Biochemist: The target is the ribonuclease VapC from Clostridia: MAFLIDTCVLIDHLTGRLPSDASTWLEQVVTSGMAATSVIVYHELLFGARTEKARAAVEELLQAWSILPVDRQVARRAAEIRRDQAAQGRTLGMADCLIAATAELKGLKVVTANVEDFPSVEVVFPGGPAGGSSR

The starting binder is a nanobody: QVQLVESGGGLVQAGGSLRLSCAASGSISSINIMGWYRQAPGKQRELVAAISSDGITNYADSVKGRFTISRDNAKNTVYLQMNSLKPGDTAVYYCNLAMLAGGRGSYYWGQGTQVTVSS

Folding the sequences together gives this model.
Amino acid sequence: MAFLIDTCVLIDHLTGRLPSDASTWLEQVVTSGMAATSVIVYHELLFGARTEKARAAVEELLQAWSILPVDRQVARRAAEIRRDQAAQGRTLGMADCLIAATAELKGLKVVTANVEDFPSVEVVFPGGPAGGSSR
Amino acid sequence: QVQLVESGGGLVQAGGSLRLSCAASGSISSINIMGWYRQAPGKQRELVAAISSDGITNYADSVKGRFTISRDNAKNTVYLQMNSLKPGDTAVYYCNLAMLAGGRGSYYWGQGTQVTVSS
């Protein structure tokens, strides 16, 4: 596994809002066995899916994915990240810190549209306004 | 524009070894995955092995311990060392490149190289 895929990217992929070349890249990452996500991302996808049909689509999408757990080591590292960023004046949410800690401990790059939410790890921007405006 | 050229296929006896090479020409982004897929007659194309630009590898269960994927980033070349070959490894082997640059994804396939493992 080389990439941890964030919630925003998976939502855009599921709803057809991810640019077609980025969606194709993501599919190849999955096919090559290089994709993972976090149990935090899984929770966010299921919570955002308002119907049983939408939740089933999430389960079908993630059927072949590695869904990485949050254990004691991840939780401890996430608390350190959160504290360190707060000392620098940045208030990060617990979910982002848990995702960042998961990626750091597994040596993964976070694939996200919200690059500013992951200042402590290497991030990959899959599409959209990368240094310019694009919608 | 990227082109992928496979080489190193051929006929080998069971238990033998082959080394495949795939050279990528053109502009290759720093965020990429190169890999080997294979297709036997009457079967769907399946992953054999993949390697990221950072050297992270993944193998199909059927080849673990026998095959080794590696890459030379300076030459944009990926290699597949195939040891302890079995007749069931007989297939056309295809090189694949998936890359992401500036928020744009692209992917490429080679034309394939035949590997035939005789009993």
């Amino acid at each position: 596994m080389a990439f941890l895929i964030d919630t925003c990217v998976l939502i855009d992929h599921l709803t057809g809002r991810l640019p077609s070349d980025a969606s194709t890249w993501l599919e190849q990452v999955v096919t090559s066995g290089m994709a993972a996500t976090s149990v935090i991302v899984y929770h966010e996808l299921l919570f955002g899916a308002r119907t049983e049909k939408a939740r089933a689509a999430v389960e079908e999408l993630l059927q072949a994915w590695s869904i990485l757990p949050v254990d004691r080591q991840v939780a401890r590292r996430a608390a350190e990240i959160r504290r360190d960023q707060a000392a620098q004046g940045r208030t990060l949410g617990m979910a982002d810190c848990l995702i960042a800690a998961t990626a750091e401990l597994k040596g993964l790059k976070v694939v996200t549209a919200n690059v500013e939410d992951f200042p402590s790890v290497e991030v990959v921007f899959p599409g959209g306004p990368a240094g310019g405006s694009s919608r | 524009q990227v082109q992928l050229v496979e080489s190193g296929g051929g006929l080998v006896q069971a238990g033998g070894s082959l080394r495949l090479s795939c050279a990528a020409s053109g502009s290759i982004s720093s965020i990429n995955i190169m890999g080997w897929y294979r297709q036997a007659p009457g079967k769907q194309r399946e992953l054999v092995a993949a390697i990221s630009s950072d050297g992270i590898t993944n193998y199909a269960d059927s080849v673990k311990g026998r095959f080794t994927i590696s890459r030379d980033n300076a030459k944009n070349t990926v290699y597949l060392q195939m040891n302890s070959l079995k007749p069931g490894d007989t297939a056309v082997y295809y090189c694949n490149l998936a890359m992401l640059a500036g928020g744009r994804g692209s992917y490429y396939w080679g034309q394939g190289t035949q590997v035939t493992v005789s009993s």

How does it sit, numbering each chain sequentially?

Structural biologist: All structures and binding effects here are computed, and none is measured. In the binder's CDR1, I31 rests against target F3 and K109, and I33 against target F3, V29 and M34. In CDR2, A50 meets target S32, I56 covers target M1 and A2, and D54 forms a salt bridge with target K109, near the like-charged E122. Binder N58 hydrogen-bonds to the target's S32 backbone and touches its G33.

In CDR3, A98 contacts target Q28, Y107 meets target T24, and L100 lies on target W25, V124 and P126. Framework residues Y37 and L47 lean on target T31 and S32, respectively.

Biochemist: What happens with the binder replacements T57V in CDR2 and N96D and G102Y in CDR3?

Structural biologist: Together they are expected to enhance affinity, and this variant becomes the template, the design that further replacements build on. As before, position 57 grazes target M34, 96 grazes target Q28, and 102 has no lasting contact. Elsewhere, binder Y107 leaves target T24 to hydrogen-bond with Q28, and the binder's G105 backbone bonds to target D21, while binder N58 and A98 lose packing. No single replacement can take the credit.

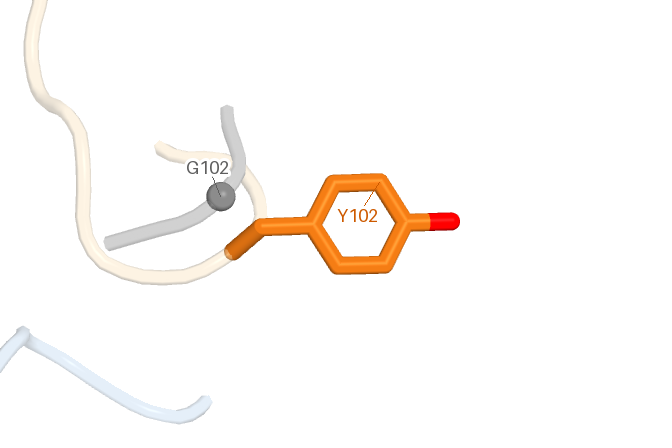
G102Y, with no target residue near enough to draw; close-ups show old side chains in gray, new ones in orange and target residues in blue. Only one of the repeated predictions is pictured each time, with dashes for its possible hydrogen bonds; the discussion ignores those that don't recur across predictions.

Biochemist: What about I33K, N58R and L100E, one in each CDR?

Structural biologist: These are expected to reduce affinity greatly. In the template, I33 and L100 cover hydrophobic target residues and N58 bonds to the target's S32 backbone. The variant has no reliable pose, so its contacts are unknown, though burying charges in place of hydrocarbon is plausibly costly.

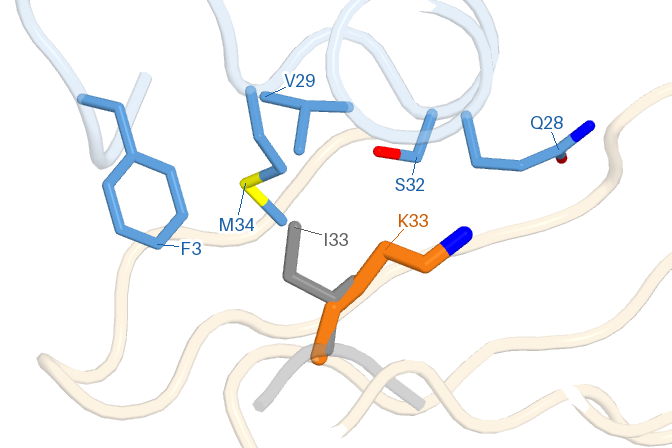
I33K, superimposed on the template's pose, near target F3, V29 and M34.

Biochemist: And V57K alone?

Structural biologist: Predicted affinity is about the same, so the template keeps valine. Either side chain only brushes target M34, which probably leaves the new charge in water.

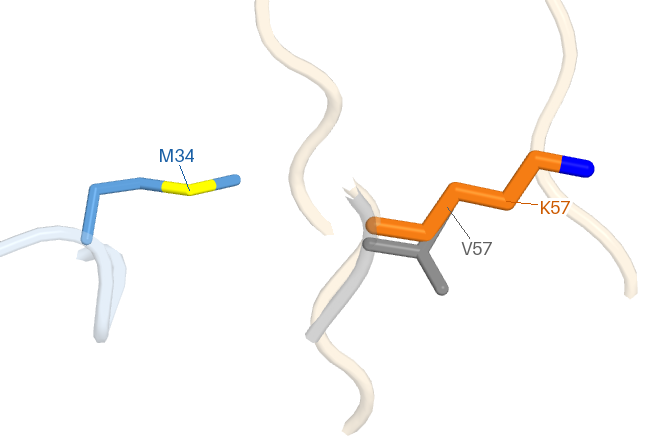
V57K beside target M34.

Biochemist: How do S52F and I56V in CDR2 fare with L100F?

Structural biologist: A large reduction in affinity is expected. Originally, binder S52 skims target A2 and M34, I56 covers the target's first residues, and L100 sits against target W25, V124 and P126. The variant cannot be placed with confidence. The added rings may crowd the interface, but that is an inference.

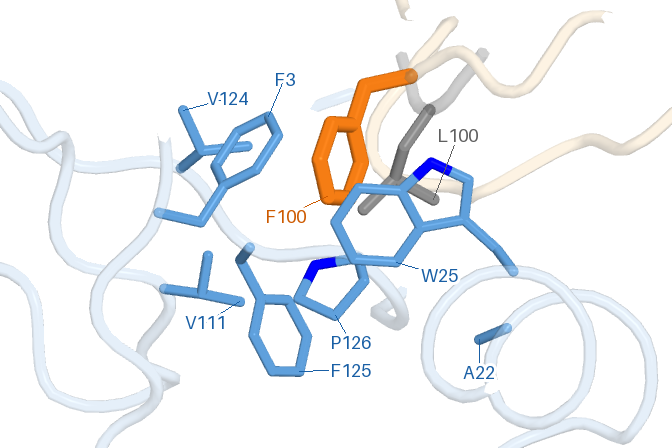
L100F among target residues including W25, V124 and P126.

Biochemist: Suppose we combine D54P, N58T and L100Q.

Structural biologist: That is expected to reduce affinity sharply. It alters the residues supplying the salt bridge to target K109, the bond to target S32 and the packing around target W25. No dependable pose emerges to show which change matters most.

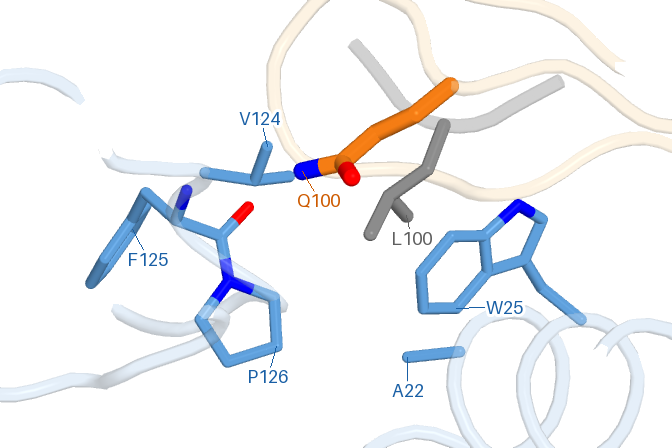
L100Q, overlaid on the template's pose, near target W25, V124 and P126.

Biochemist: What does N58H do by itself?

Structural biologist: It is expected to reduce affinity. Histidine lies against target S32 and G33 but lacks asparagine's hydrogen bond to the S32 backbone. The ring's packing apparently fails to repay that loss.

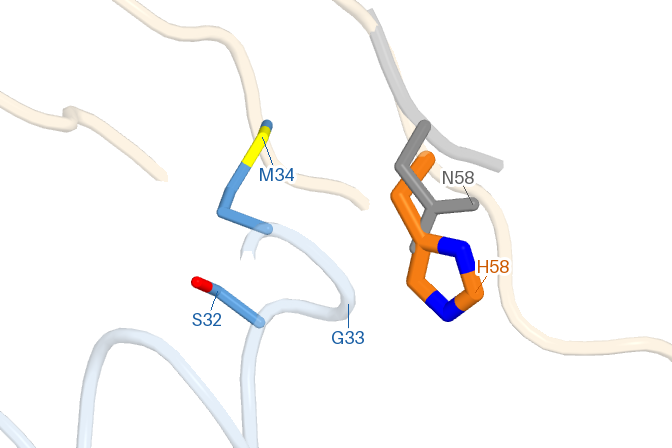
N58H beside target S32, G33 and M34.

Biochemist: And Y107V in CDR3?

Structural biologist: This replacement is expected to enhance affinity, and it joins the template. Tyrosine touches and hydrogen-bonds to target Q28, whereas valine fits against both T24 and Q28 on that helix. Target Q28 now gains hydrogen bonds with binder Y37 and D96, plus packing from binder A98. The smaller side chain seems to let these neighbors settle around the glutamine.

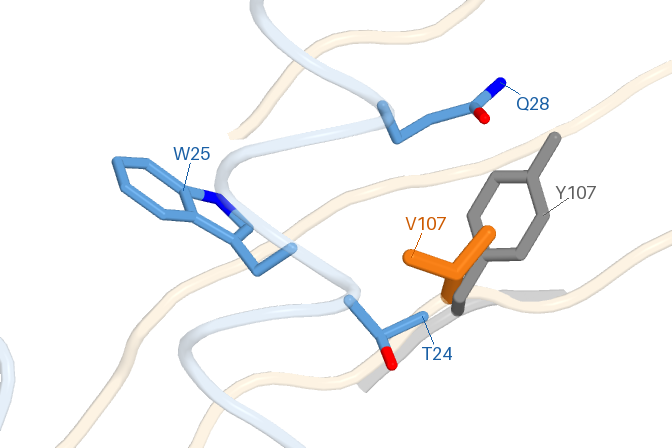
Y107V with target T24, W25 and Q28.

Biochemist: What comes of I33V, D96L and L100D?

Structural biologist: Expected affinity falls. Binder V33 keeps target M34 but loses F3 and V29, and binder L96 touches target Q28 without the hydrogen bond. Binder D100 retains only target V124, giving up W25 and P126. Although binder Y37 gains a bond to target S32, the thinner hydrophobic coverage may outweigh it.

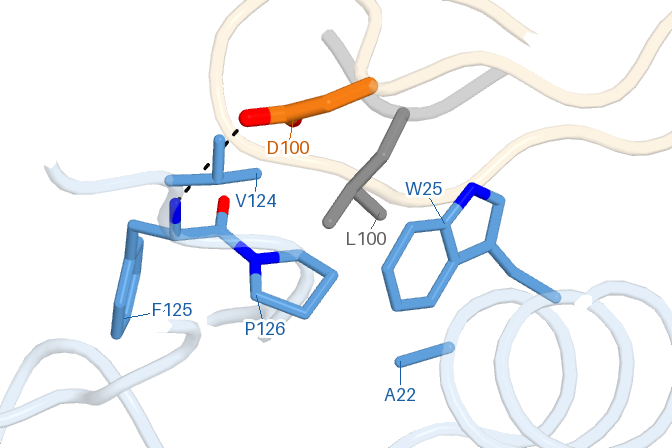
L100D near target W25, V124 and P126.

Biochemist: What if I56V is made alone?

Structural biologist: It should leave affinity essentially unchanged, and the template stays. Isoleucine here contacts target M1, A2 and M34, and valine loses only A2. This hints that S52F or L100F drove the earlier predicted drop, although the template differed then.

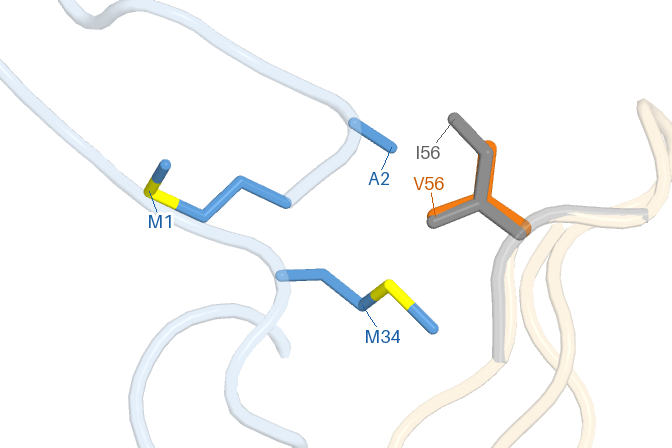
I56V against target M1, A2 and M34.

Biochemist: How about I56F, A98Q and L100E?

Structural biologist: Little net change in affinity is expected, so none is kept. Binder F56 adds target G107 to isoleucine's contacts. Binder Q98 still touches target Q28 and adds hydrogen bonds to target S32 and the V29 backbone, while the CDR3 backbone bonds to target P126 and G128. Binder E100 loses leucine's contact with target W25. Gains and losses may cancel.

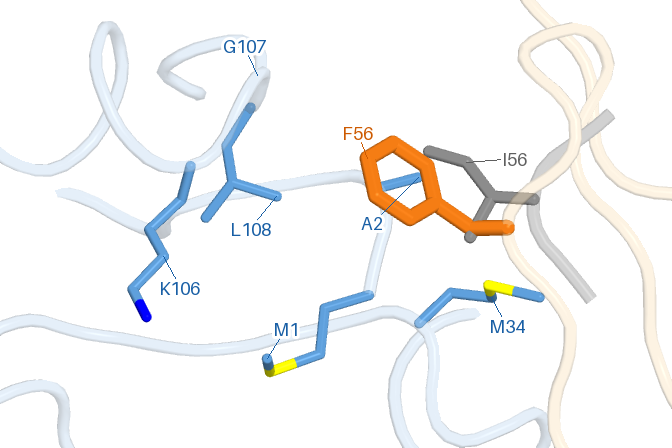
I56F with target residues including M1, A2, M34 and G107.

Biochemist: And D54N with L100T and G103L?

Structural biologist: They are expected to reduce affinity substantially. Neutral N54 loses the salt bridge to target K109, and the shorter T100 keeps target W25 and V124 but not P126. Binder L103 settles on target F125, which glycine only skims, yet that apparently cannot compensate.

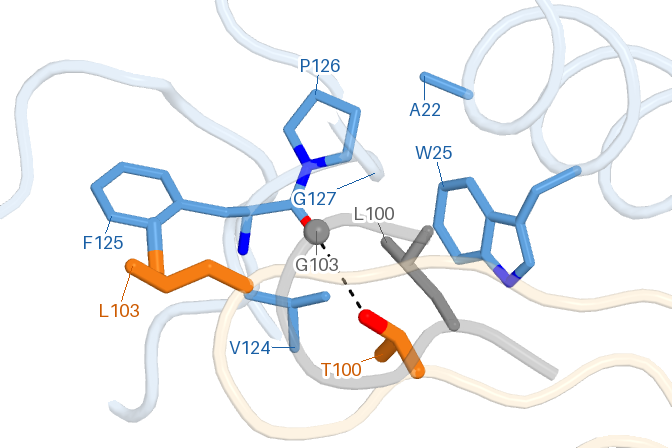
L100T and G103L near target W25, V124, F125 and P126.

Biochemist: What is the prediction for I33H, D54Y and I56L?

Structural biologist: Affinity is expected to drop steeply. No trustworthy pose is available, so I can only reason from the template: I33's hydrophobic site receives a polar ring, target K109 loses its charged partner, and the side chain over target M1 changes shape.

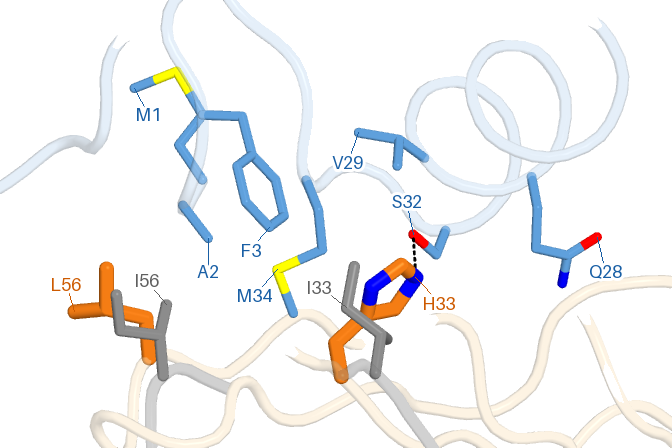
I33H and I56L near target M1, A2, F3, V29 and M34.

Biochemist: Does going back with V57T matter?

Structural biologist: Modelled affinity holds about level, and valine stays. Threonine, like valine, scarcely reaches target M34. That suggests T57V contributed little to the first variant's gain.

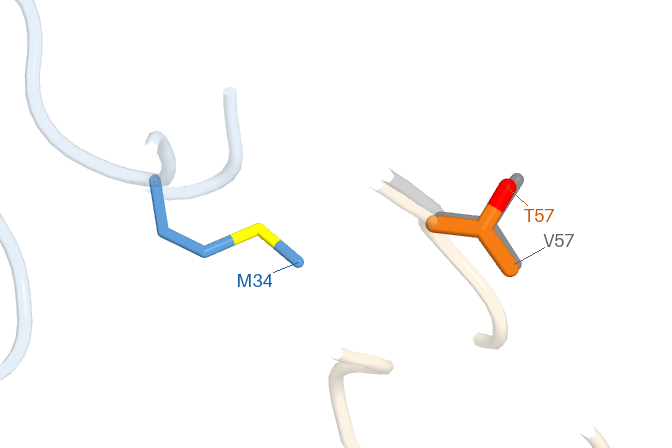
V57T next to target M34.

Biochemist: What about I31V and I33W in CDR1, with D96S?

Structural biologist: This combination is expected to reduce affinity by a wide margin. Both CDR1 positions keep their partners, with V31 adding target V124 and W33 adding target Q28 and S32. However, binder S96 loses the bond to target Q28, and binder A50 and A98 lose their packing on that helix. Bulky tryptophan may displace its neighbors, though its effect is not isolated.

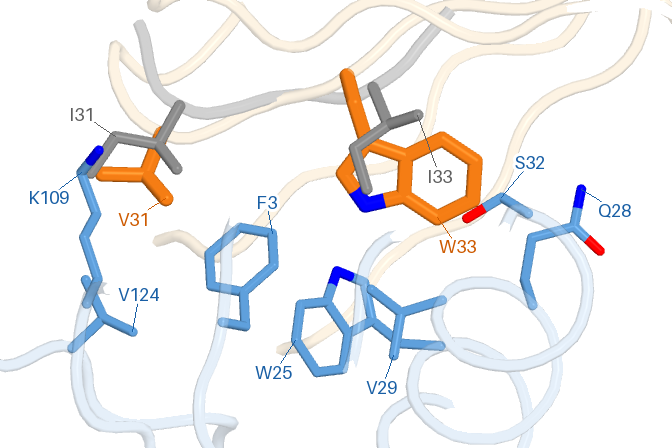
I33W and I31V among target F3, Q28, V29, S32 and K109.

Biochemist: And N58L, D96N and G105S?

Structural biologist: Affinity is predicted to stay roughly where it is, as does the template. Binder L58 trades the bond to target S32 for packing on target G33 and M34, while N96 still bonds to target Q28. In CDR3, S105 turns glycine's glancing contacts into packing on target A22 and W25, and bonds to the target's P126 backbone. Losses elsewhere, including packing by binder A50 and A98, may offset this.

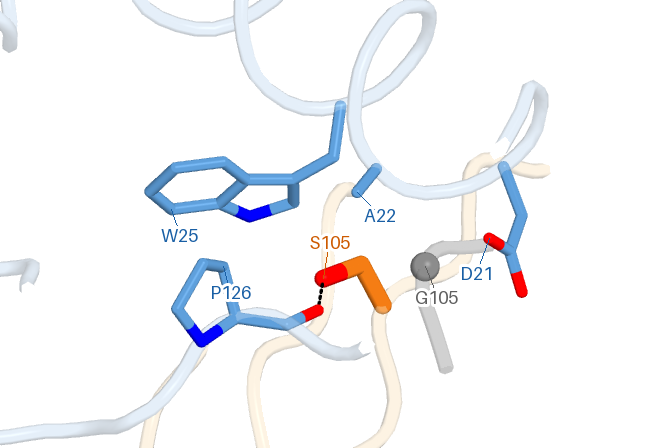
G105S with target D21, A22, W25 and P126.

Biochemist: What does R104S do in CDR3?

Structural biologist: It is expected to enhance affinity and is carried into the template. Arginine forms a salt bridge with target D21, whereas serine has no persistent partner. Meanwhile, binder Y102 gains target G128 and P129, binder L100 exchanges target V124 for A22, and binder W109 leaves target Q28. Exposed salt bridges often contribute little, and the loop may sit better without this one, but the contacts do not settle the matter.

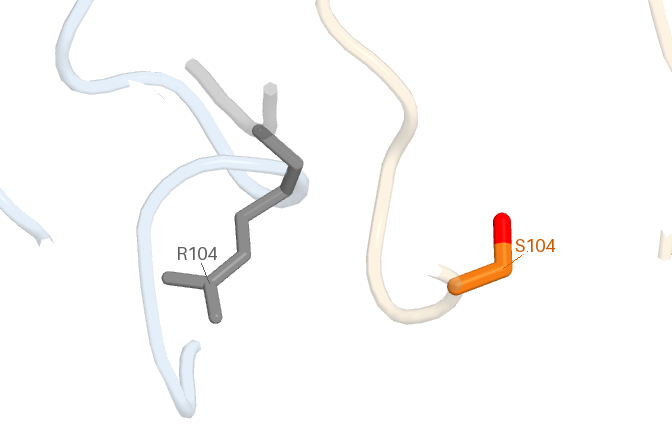
R104S, with the old binder overlaid on the new pose and no target residue near enough to draw.

Biochemist: How does I56F behave on its own?

Structural biologist: It is expected to reduce affinity. Phenylalanine keeps isoleucine's contacts with target M1 and A2 and adds G107, so the contacts do not explain the decline. A rigid ring may simply fit less comfortably.

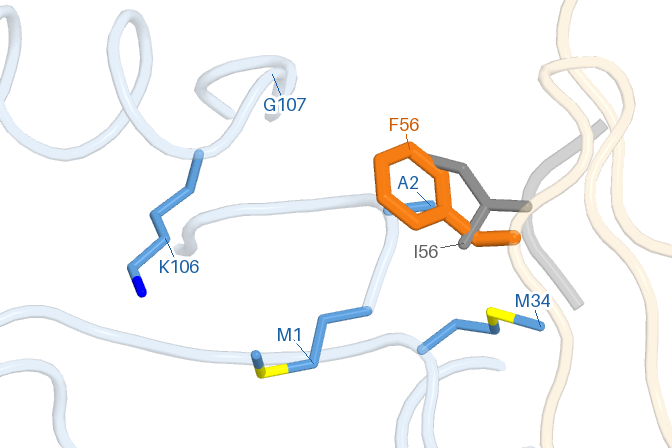
I56F beside target M1, A2, M34, K106 and G107.

Biochemist: And I31D with Y102P and G103S?

Structural biologist: Reduced affinity is expected. Binder D31 forms a salt bridge with target K109 but gives up isoleucine's packing on target F3. Binder P102 loses target G128 and P129, position 103 remains unengaged, and binder Y37 leaves target T31. The lost packing plausibly outweighs the new charge pair.

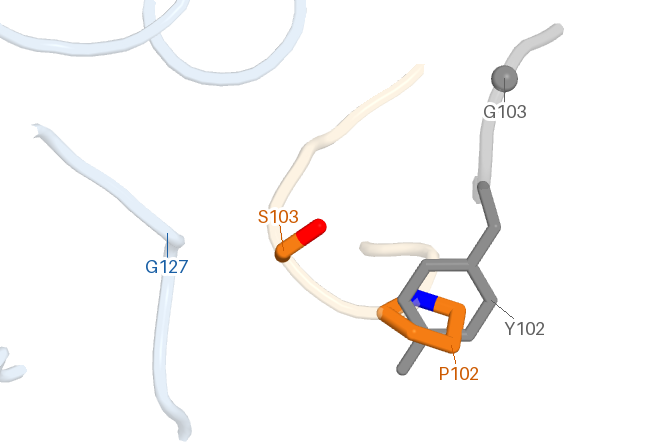
Y102P and G103S near target G127, with the old binder overlaid on the new pose.

Biochemist: Which design comes out best overall?

Structural biologist: The one carrying T57V, N96D, G102Y, R104S and Y107V. Together these are expected to enhance affinity greatly over the start, and the interface is modelled with confidence.

Its sequence is: QVQLVESGGGLVQAGGSLRLSCAASGSISSINIMGWYRQAPGKQRELVAAISSDGIVNYADSVKGRFTISRDNAKNTVYLQMNSLKPGDTAVYYCDLAMLAYGSGSVYWGQGTQVTVSS

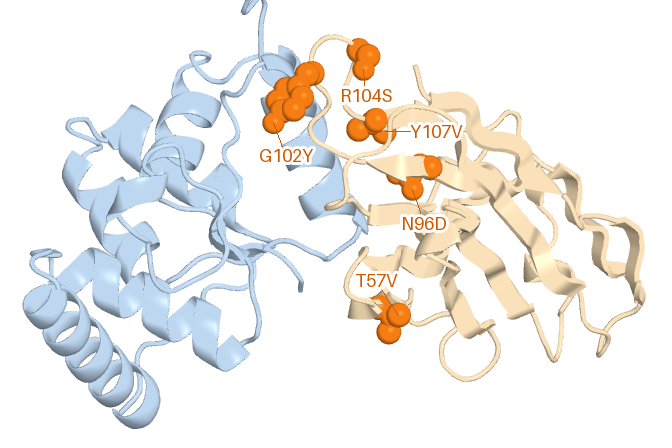
The final complex, with the target pale blue, the binder pale orange and side chains that differ from the start as orange spheres.

Biochemist: So what does this target want from a binder?

Structural biologist: The predictions favor medium-sized aliphatic side chains on its hydrophobic surface: binder I31 and I33 around target F3, L100 on target W25, and isoleucine or valine at 56 over target M1. They favor a compact valine at binder 107, with Y37 and D96 hydrogen-bonding to target Q28, an acidic residue at binder 54 facing target K109, and asparagine over histidine at binder 58. In CDR3, serine is preferred to arginine at 104, with Y102 reaching target G128 and P129. Binder position 57 accepts threonine, valine or lysine.

They argue against phenylalanine at binder 56 and, less directly, against changing 31, 33, 54 or 100. Those four change only in combinations, and one variant with L100E breaks even alongside new hydrogen bonds. Overall, the predictions favor preserving the hydrophobic fit and the bonds around target Q28, and avoiding added bulk or charge that comes at their expense.